# Replacements in an antibody Fv against *Thalassobacter* glyoxalase

Target, glyoxalase from *Thalassobacter*: MTFIPGTILWTELMTSDPHAAAAYYNRTAGWTVEEVDMGTGPYHVARIGDTMVAGIMGMPEGMEDVEPYWLSYIGVQDVDATAAEAEAAGATIIQPPFEVQGVGRMTILKDPFGAQIAYMTPSG

Starting Fv, with heavy (HC) and light (LC) chains each numbered sequentially: VH: EVQLQQSGPELVKPGASVKISCKASGYNSEYYSMHWVKQSHGKSLEWVGYTNVHNGKTGYNQKFKSKATLTLDNSSRTAYMELRSLTSEDSAVYYCVRETEYHWAYGMDYWGQGTTLTVSS VL: DIKMTQSPSSMYASLGERVTITCKASQGISNELSWFQQKPGKSPKTLIYRTIQLLDGVPSRFSGSGSGQDYSLTISSLEYEDMGIYYCLQYDEKPYTFGAGTKLELK

Predicted complex (target, then binder):
Amino acid sequence: MTFIPGTILWTELMTSDPHAAAAYYNRTAGWTVEEVDMGTGPYHVARIGDTMVAGIMGMPEGMEDVEPYWLSYIGVQDVDATAAEAEAAGATIIQPPFEVQGVGRMTILKDPFGAQIAYMTPSG
Amino acid sequence: EVQLQQSGPELVKPGASVKISCKASGYNSEYYSMHWVKQSHGKSLEWVGYTNVHNGKTGYNQKFKSKATLTLDNSSRTAYMELRSLTSEDSAVYYCVRETEYHWAYGMDYWGQGTTLTVSS
Amino acid sequence: DIKMTQSPSSMYASLGERVTITCKASQGISNELSWFQQKPGKSPKTLIYRTIQLLDGVPSRFSGSGSGQDYSLTISSLEYEDMGIYYCLQYDEKPYTFGAGTKLELK
């Protein structure tokens, strides 16, 4: 898949109630939401027409007490190299680089300013 | 790289208690649970329970609820399992194992080296 | 409790052979299945999580498949270092439960 490195490729909402969130964003943003299977549980893809615009995920069992949040993914050519550079520049690694088959390789970190962000290298 | 360092082997008398430790190092994720697994001589693996590192929630396999107490020291990133009223049936190798519980929850990923417990008959 | 039935209990295989090990769960586990290897005298090493996802550093000759109740681990071309005992683990529902293991030996 082609992409422009450094651009935000995807964003997704982590929430305790994916179905309620889907209804809310349908009302407020016109999103239509399709549930797909991402292995262990449902993943919700939001669309405007044929354009995928965002994801919605449920909280893992151990995160029921965490406040809902959005996570953005910055596209990069080599997420392993980017994670190492980010850590050297003061980021904290939350999830080190890992593969999600069919999607790409990604990492989740806290930047030096305290903001959560992900990087990904999409699969071809 | 994540590493789980467990305390050393224990040789104890029946009726005693023992406290086994598991220290996590290697990177700073705060979103995981530490699980404990018993491996009895001759093969079988049994899940004992867990402690969630970020919120302290603890759960037990009902089989072990009267035997084990799981605790956590957040400041040292060390999980503990205390086994009480020991009998020869408690002799086994005990492992800690991490389960990542953040955004992409992907199950048990790293195992400690194991702690051998021998309860003298 | 979810019962994990692993087969075979042991097997012999030759270097370069394709090897498949299976686990059947007593109910659907929504792909929350892990495979791990244990060599004699060593601690377990996780190979696969979420049915198909390789942990970093695991050779690409390992692969996982399955859904619902039926899961498999495949080694595409057996190497000497692959000898040991392989276990599955379901983590869909507590208590987490393990297969009884498959001992893989060189023929």

Every structure and binding outcome described here is a computational prediction, not a measurement.

## Candidate 1: HC His54→Arg

Does this replacement make the antibody less effective at binding the target?

Prediction: No, more effective.

In CDR-H2, histidine hydrogen-bonds to target Asp65. Arginine forms a salt bridge there and also hydrogen-bonds to the backbone of target Gly62. Its reach and positive charge probably suit this acidic loop. This candidate becomes the incumbent, the design on which further replacements are made.

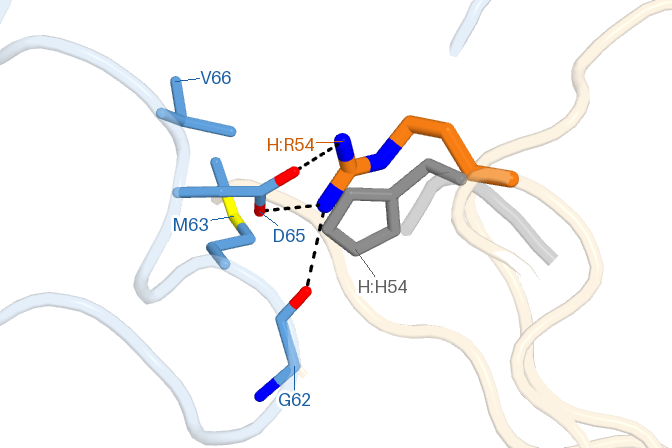
HC His54→Arg beside target Gly62 and Asp65, with the old side chain gray, the new one orange and target residues blue. Throughout, dashed lines are the polar contacts of just the one model drawn; some don't hold up in repeat predictions, and the text doesn't count them.

## Candidate 2: HC Glu101→Thr + HC Asp109→Glu

Does this pair cost us anything in binding?

Prediction: No, it gains a great deal.

Both positions lie in CDR-H3. Glutamate at 101 only grazes target Glu61, Gly62 and Met63, whereas threonine settles against Gly62, possibly relieving repulsion from Glu61. Position 109 has no steady target contact before or after.

Nearby, HC Trp104 gains a hydrogen bond to target Glu12, HC Ala105 meets target Phe98, and HC Tyr106 meets target Glu61, although some packing against target Ile94, Gln95 and Ile108 goes. Neither replacement can take sole credit, and both enter the incumbent.

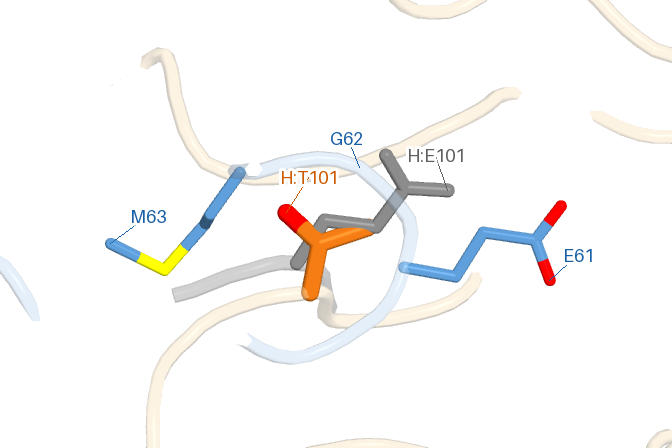
HC Glu101→Thr beside target Glu61, Gly62 and Met63.

## Candidate 3: HC Arg54→Val

Gain, loss or no change from valine here?

Prediction: A large loss.

Valine merely brushes target Gly62 and Val66, giving up arginine's salt bridge to Asp65 and its bond to the Gly62 backbone. HC Ser29 and HC Tyr102 also lose hydrogen bonds. A short, nonpolar side chain seems unable to secure this loop. The incumbent keeps arginine.

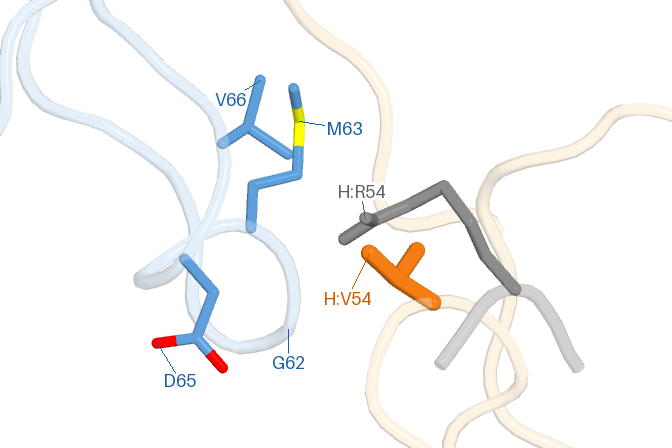
HC Arg54→Val beside target Gly62, Asp65 and Val66.

## Candidate 4: LC Arg50→Ser

With serine here, would the antibody hold the target more firmly?

Prediction: No, about as firmly as before.

This CDR-L2 arginine rests against target Thr40 and hydrogen-bonds to its backbone. Serine keeps only the packing, while HC Ser29 and HC Tyr102 add packing elsewhere. The bond may be dispensable, or those additions may offset it. The incumbent stays.

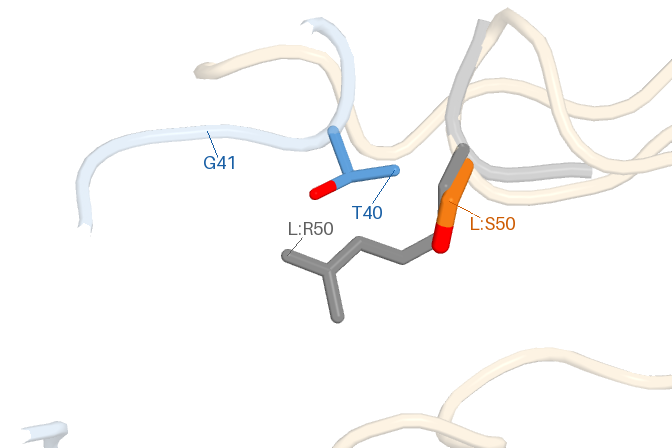
LC Arg50→Ser beside target Thr40 and Gly41.

## Candidate 5: HC Tyr31→Phe + LC Thr51→Val

Is this pair likely to hurt the interaction with the target?

Prediction: Yes, it likely hurts it badly.

In CDR-H1, tyrosine lies against target Met63 and Ile94, but phenylalanine retains only Ile94. In CDR-L2, threonine skims target Gly39, while valine has no steady contact. CDR-H3 also loses packing against target Met38, Pro60 and Gly62. Each replacement removes a hydroxyl that might help position the binding loops, but their effects cannot be separated. Neither is kept.

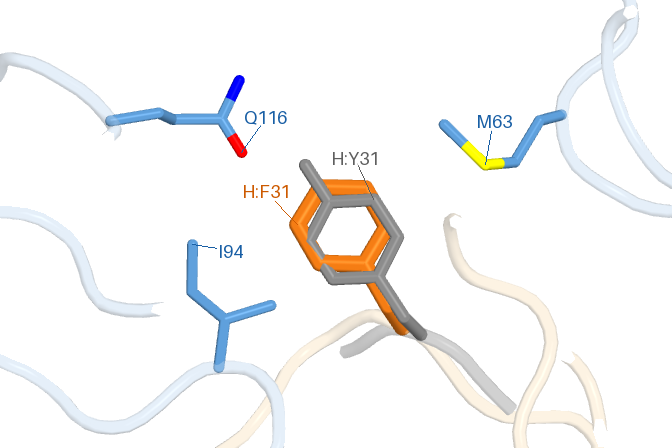
HC Tyr31→Phe beside target Met63, Ile94 and Gln116.

## Candidate 6: HC Tyr27→Ile + HC Tyr102→Pro

Do these replacements render the antibody less effective at binding?

Prediction: Yes, far less effective.

In the incumbent, HC Tyr27 of CDR-H1 leans on target Pro96. HC Tyr102 of CDR-H3 nestles among target Met63, Ile94 and Ile108 and hydrogen-bonds to Tyr69 and Gln116. The candidate cannot be placed reliably on the target, so its contacts are unknown. Proline lacks the aromatic ring and hydroxyl and could distort the loop, though the isoleucine may contribute too. Both tyrosines stay.

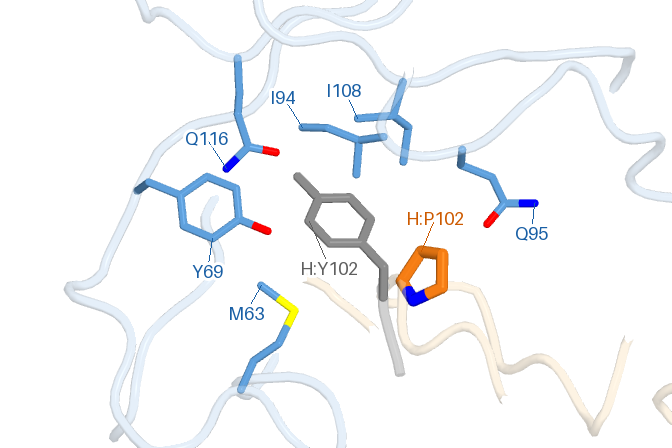
HC Tyr102→Pro with target Met63, Tyr69, Ile94, Ile108 and Gln116.

## Candidate 7: HC Asn52→Arg

Does arginine at this position cost any binding?

Prediction: Yes, binding weakens.

This CDR-H2 asparagine hydrogen-bonds to the backbone of target Gly62. Arginine simply rests against that glycine and forms a salt bridge with target Glu64, while HC Ser29 loses its bond to the target Ile94 backbone. The new charge pair apparently fails to repay the lost backbone bonds. The incumbent is unchanged.

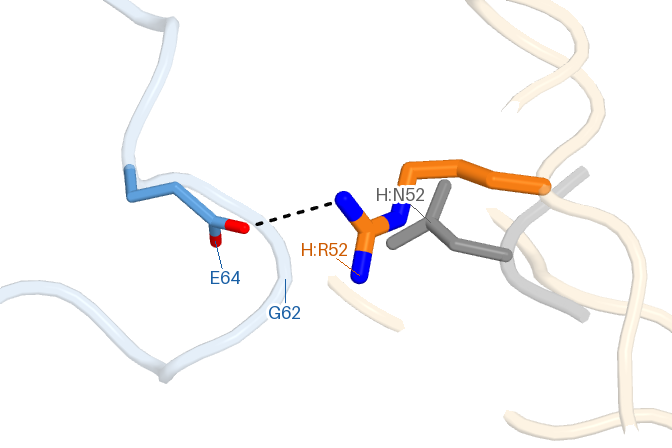
HC Asn52→Arg beside target Gly62 and Glu64.

## Candidate 8: HC Trp104→Met

Gain, loss or no change from methionine here?

Prediction: A loss.

This CDR-H3 tryptophan sits in a pocket formed by target Met38, Tyr43, Met57, Phe98, Val100 and Met106, and hydrogen-bonds to target Glu12. Methionine keeps only Met57 and Phe98, and LC contacts with target Gly39 and Thr40 thin out. Although hydrophobic, it is probably too slender for the space, and it cannot donate the hydrogen bond. Tryptophan stays.

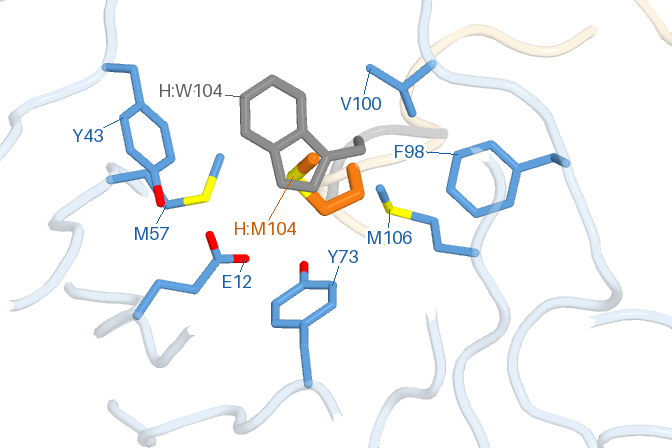
HC Trp104→Met among target Glu12, Tyr43, Met57, Phe98 and Met106.

## Candidate 9: HC Thr101→Val

Would valine here give the antibody a firmer hold?

Prediction: No, about the same hold.

Threonine and valine have similar branched shapes, and both sit against target Gly62. HC Tyr106 loses contact with target Glu61 at no evident cost. Compact shape seems to matter more here than the hydroxyl. The incumbent retains threonine.

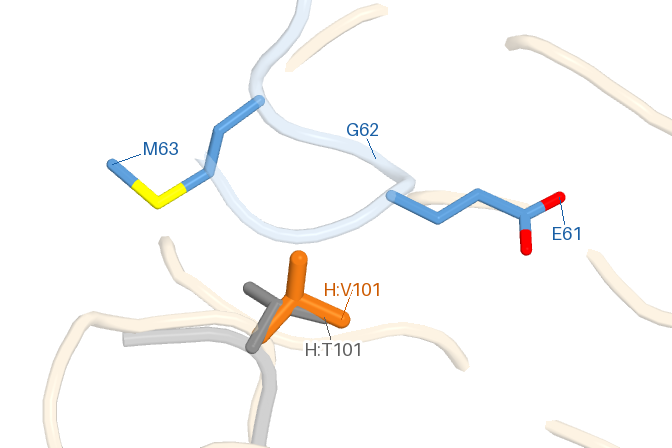
HC Thr101→Val beside target Glu61, Gly62 and Met63.

## Candidate 10: HC Met108→Tyr + LC Ile52→Gln

Should we expect this pair to hurt the interaction?

Prediction: Yes, it probably does.

The CDR-H3 methionine presses against target Phe98, which tyrosine scarcely touches. The CDR-L2 isoleucine fits against target Gly39, Thr40 and Gln101, whereas glutamine only skims that region. LC Asn31 and LC Gln53 lose packing too. A looser fit at either site could explain the result, and neither replacement is adopted.

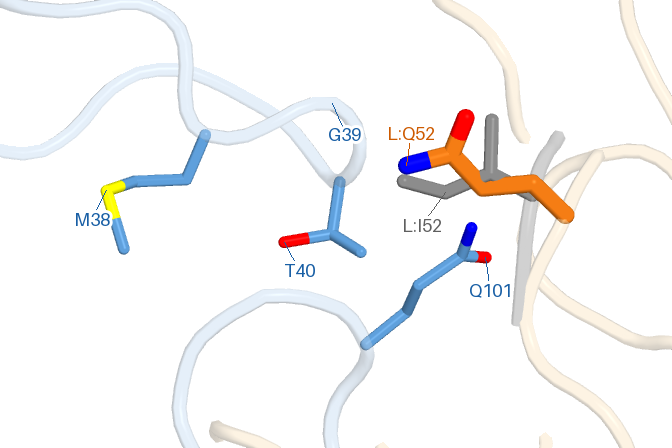
LC Ile52→Gln beside target Met38, Gly39, Thr40 and Gln101.

## Candidate 11: LC Asn31→Ser

Does serine here make the antibody a less effective binder?

Prediction: No, about equally effective.

In CDR-L1, asparagine hydrogen-bonds to the backbone of target Gly39 and lies against Thr40. The shorter serine hardly reaches Gly39, which suggests that these contacts contribute little on their own. The incumbent stands.

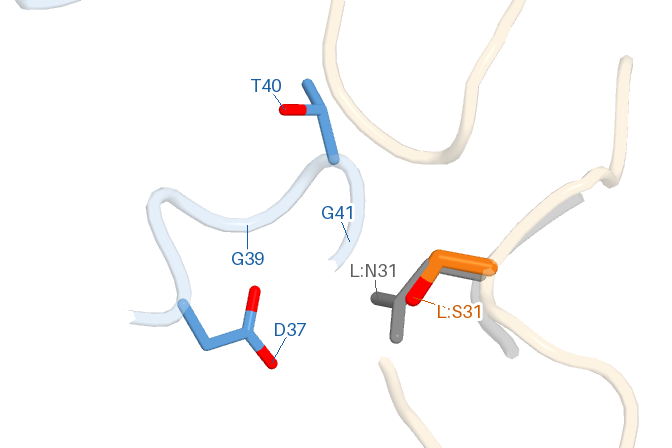
LC Asn31→Ser beside target Gly39 and Thr40.

## Candidate 12: HC Glu109→Asp + LC Thr51→Ala

Is there a binding cost to this pair?

Prediction: Yes, a heavy one.

Neither acid at HC 109 contacts the target steadily, and alanine at LC 51 loses only a faint touch on target Gly39. Direct contacts therefore do not explain the result.

Elsewhere, HC Trp104 loses its bond to target Glu12 and its contact with Met38, and HC Tyr102 loses its bond to target Tyr69. Packing against target Ile94, Gln95 and Ile108 returns. This partly reverses the shifts in candidate 2, hinting that HC 109 shapes CDR-H3 indirectly. However, LC Thr51 is also replaced in candidate 5, so either position could be responsible. Neither replacement is kept.

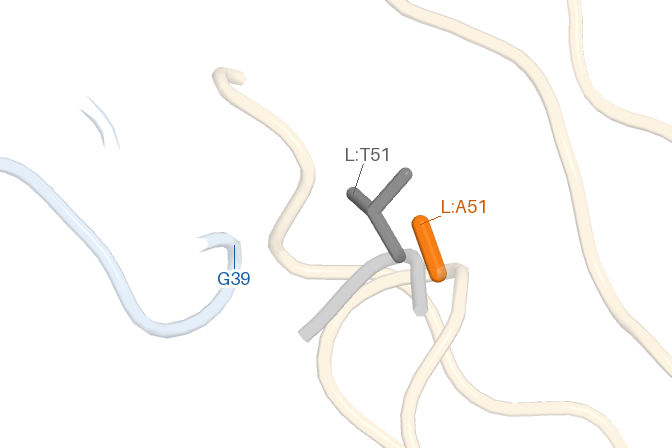
LC Thr51→Ala near target Gly39.

## Candidate 13: LC Gln53→Tyr + LC Asp56→Arg

Gain, loss or no change from this CDR-L2 pair?

Prediction: A large loss.

Glutamine contacts target Thr40 and Val100 and hydrogen-bonds to the Gln101 backbone. Tyrosine bonds to the target Met38 backbone instead, touching Thr40 and Gln101. At LC 56, aspartate pairs with target Arg105, while arginine pairs with target Asp80 but brings like charge close to Arg105.

HC Ser29, Tyr102 and Trp104 all lose hydrogen bonds. Repulsion, added bulk or both may shift how the Fv sits. The incumbent remains.

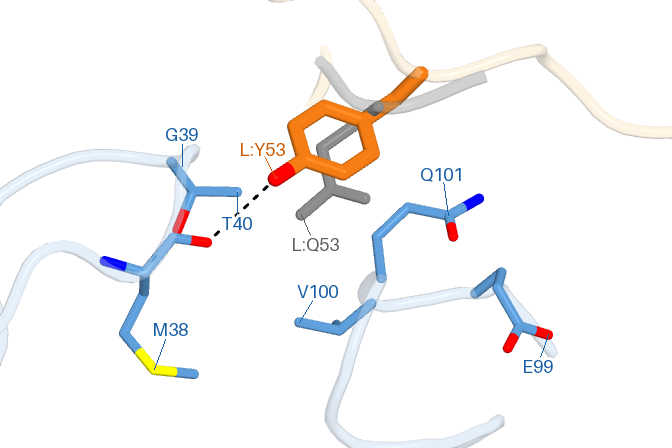
LC Gln53→Tyr beside target Met38, Thr40, Val100 and Gln101.

## Candidate 14: HC Trp104→Glu

With glutamate here, would the antibody hold on more firmly?

Prediction: No, far less firmly.

No dependable bound arrangement emerges, so the new contacts are unknown. In tryptophan's place, glutamate would bury a negative charge in a largely hydrophobic pocket near target Glu12, which is probably very unfavorable. The incumbent keeps tryptophan.

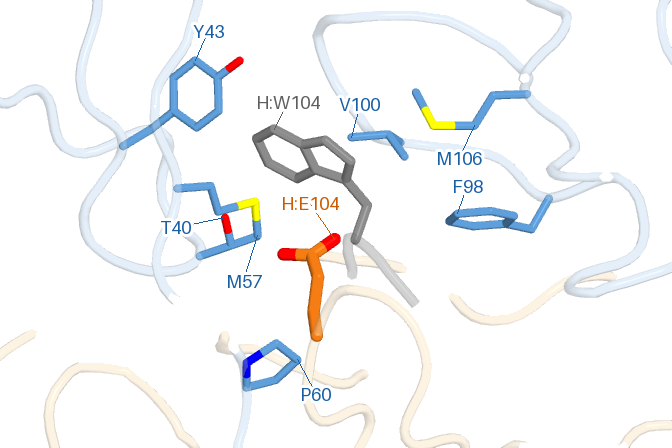
HC Trp104→Glu laid onto the incumbent's pose, among target Tyr43, Met57, Phe98, Val100 and Met106.

## Candidate 15: HC Arg54→His

Is returning to histidine likely to hurt the interaction?

Prediction: Yes, severely.

Histidine now only brushes target Asp65 and Val66. Arginine's salt bridge and its bond to target Gly62 disappear, as do the bonds from HC Asn55 to target Asp65 and from HC Ser29 to target Ile94. Together with candidates 1 and 3, this suggests that the site favors a long, positively charged hydrogen-bond donor. Arginine stays.

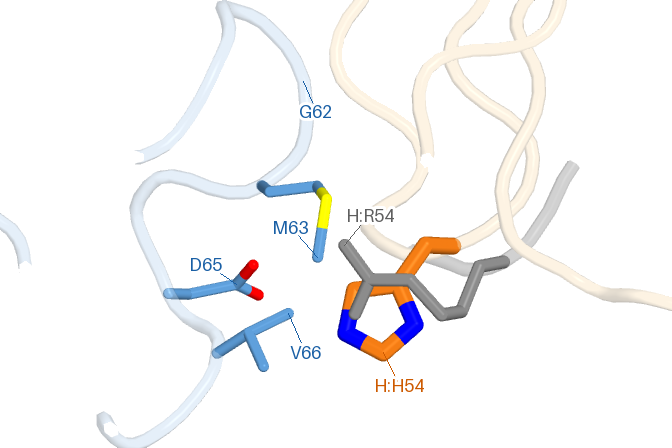
HC Arg54→His beside target Gly62, Asp65 and Val66.

## Candidate 16: HC Trp104→Phe

Does phenylalanine here leave the antibody less effective at binding?

Prediction: Yes, less effective.

Phenylalanine preserves contact with target Tyr43, Met57, Phe98 and Met106 but loses Met38, Val100 and the bond to Glu12. As with methionine, some LC contacts with target Gly39 and Thr40 go. An aromatic ring alone seems insufficient without tryptophan's size and ring NH. The incumbent stands.

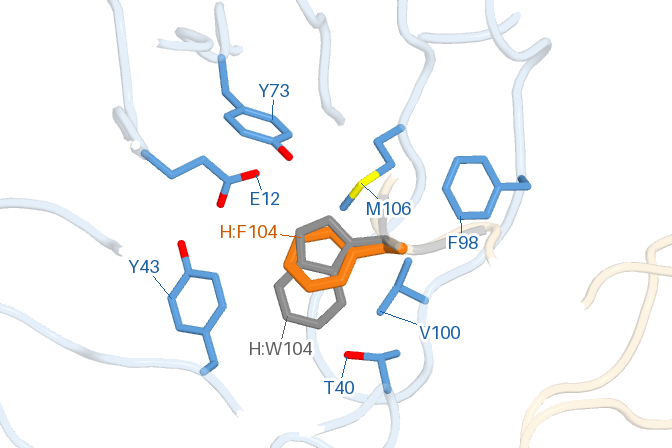
HC Trp104→Phe among target Glu12, Tyr43, Phe98, Val100 and Met106.

## The resulting design: HC His54→Arg + HC Glu101→Thr + HC Asp109→Glu

The best design overall is candidate 2, which inherits the arginine of candidate 1. It is predicted to bind far better than the starting Fv, with moderate confidence in the modelled interface.

Its sequence: VH: EVQLQQSGPELVKPGASVKISCKASGYNSEYYSMHWVKQSHGKSLEWVGYTNVRNGKTGYNQKFKSKATLTLDNSSRTAYMELRSLTSEDSAVYYCVRETTYHWAYGMEYWGQGTTLTVSS VL: DIKMTQSPSSMYASLGERVTITCKASQGISNELSWFQQKPGKSPKTLIYRTIQLLDGVPSRFSGSGSGQDYSLTISSLEYEDMGIYYCLQYDEKPYTFGAGTKLELK

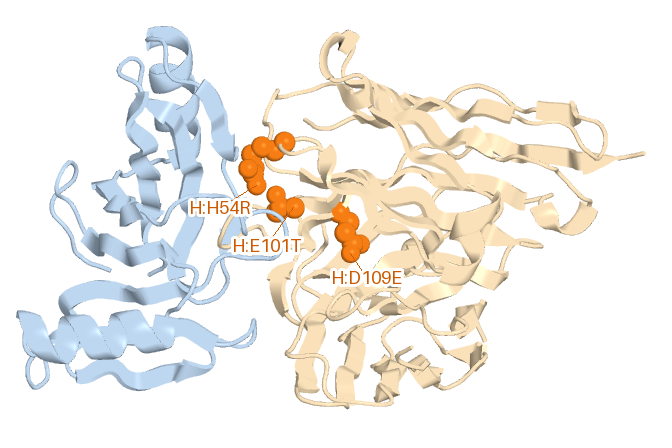
The final complex, with the target pale blue, the antibody pale orange and the side chains that differ from the start as orange spheres.

## What this target wants from a binder

The predictions favor a large aromatic hydrogen-bond donor at HC 104. Tryptophan there fills a hydrophobic pocket built mostly from target strands and reaches target Glu12, while methionine and phenylalanine fall short and glutamate fares far worse. HC Tyr102 appears to be another anchor, although it is never replaced alone.

Along the target's acidic loop from Glu61 to Asp65, the predictions favor arginine at HC 54, backbone-bonding asparagine at HC 52, and a compact neutral residue, threonine or valine, at HC 101. Positive charge needs careful placement, since arginine at HC 52 lowers predicted binding despite its salt bridge.

LC 31 and LC 50 each tolerate serine. Evidence from paired replacements is less certain, but it favors keeping HC Tyr27, Tyr31, Met108 and Glu109, along with LC Thr51, Ile52, Gln53 and Asp56. The predictions argue against shrinking HC 104 or making it acidic, against shortening HC 54 and, more tentatively, against proline at HC 102 or positive charge beside target Arg105.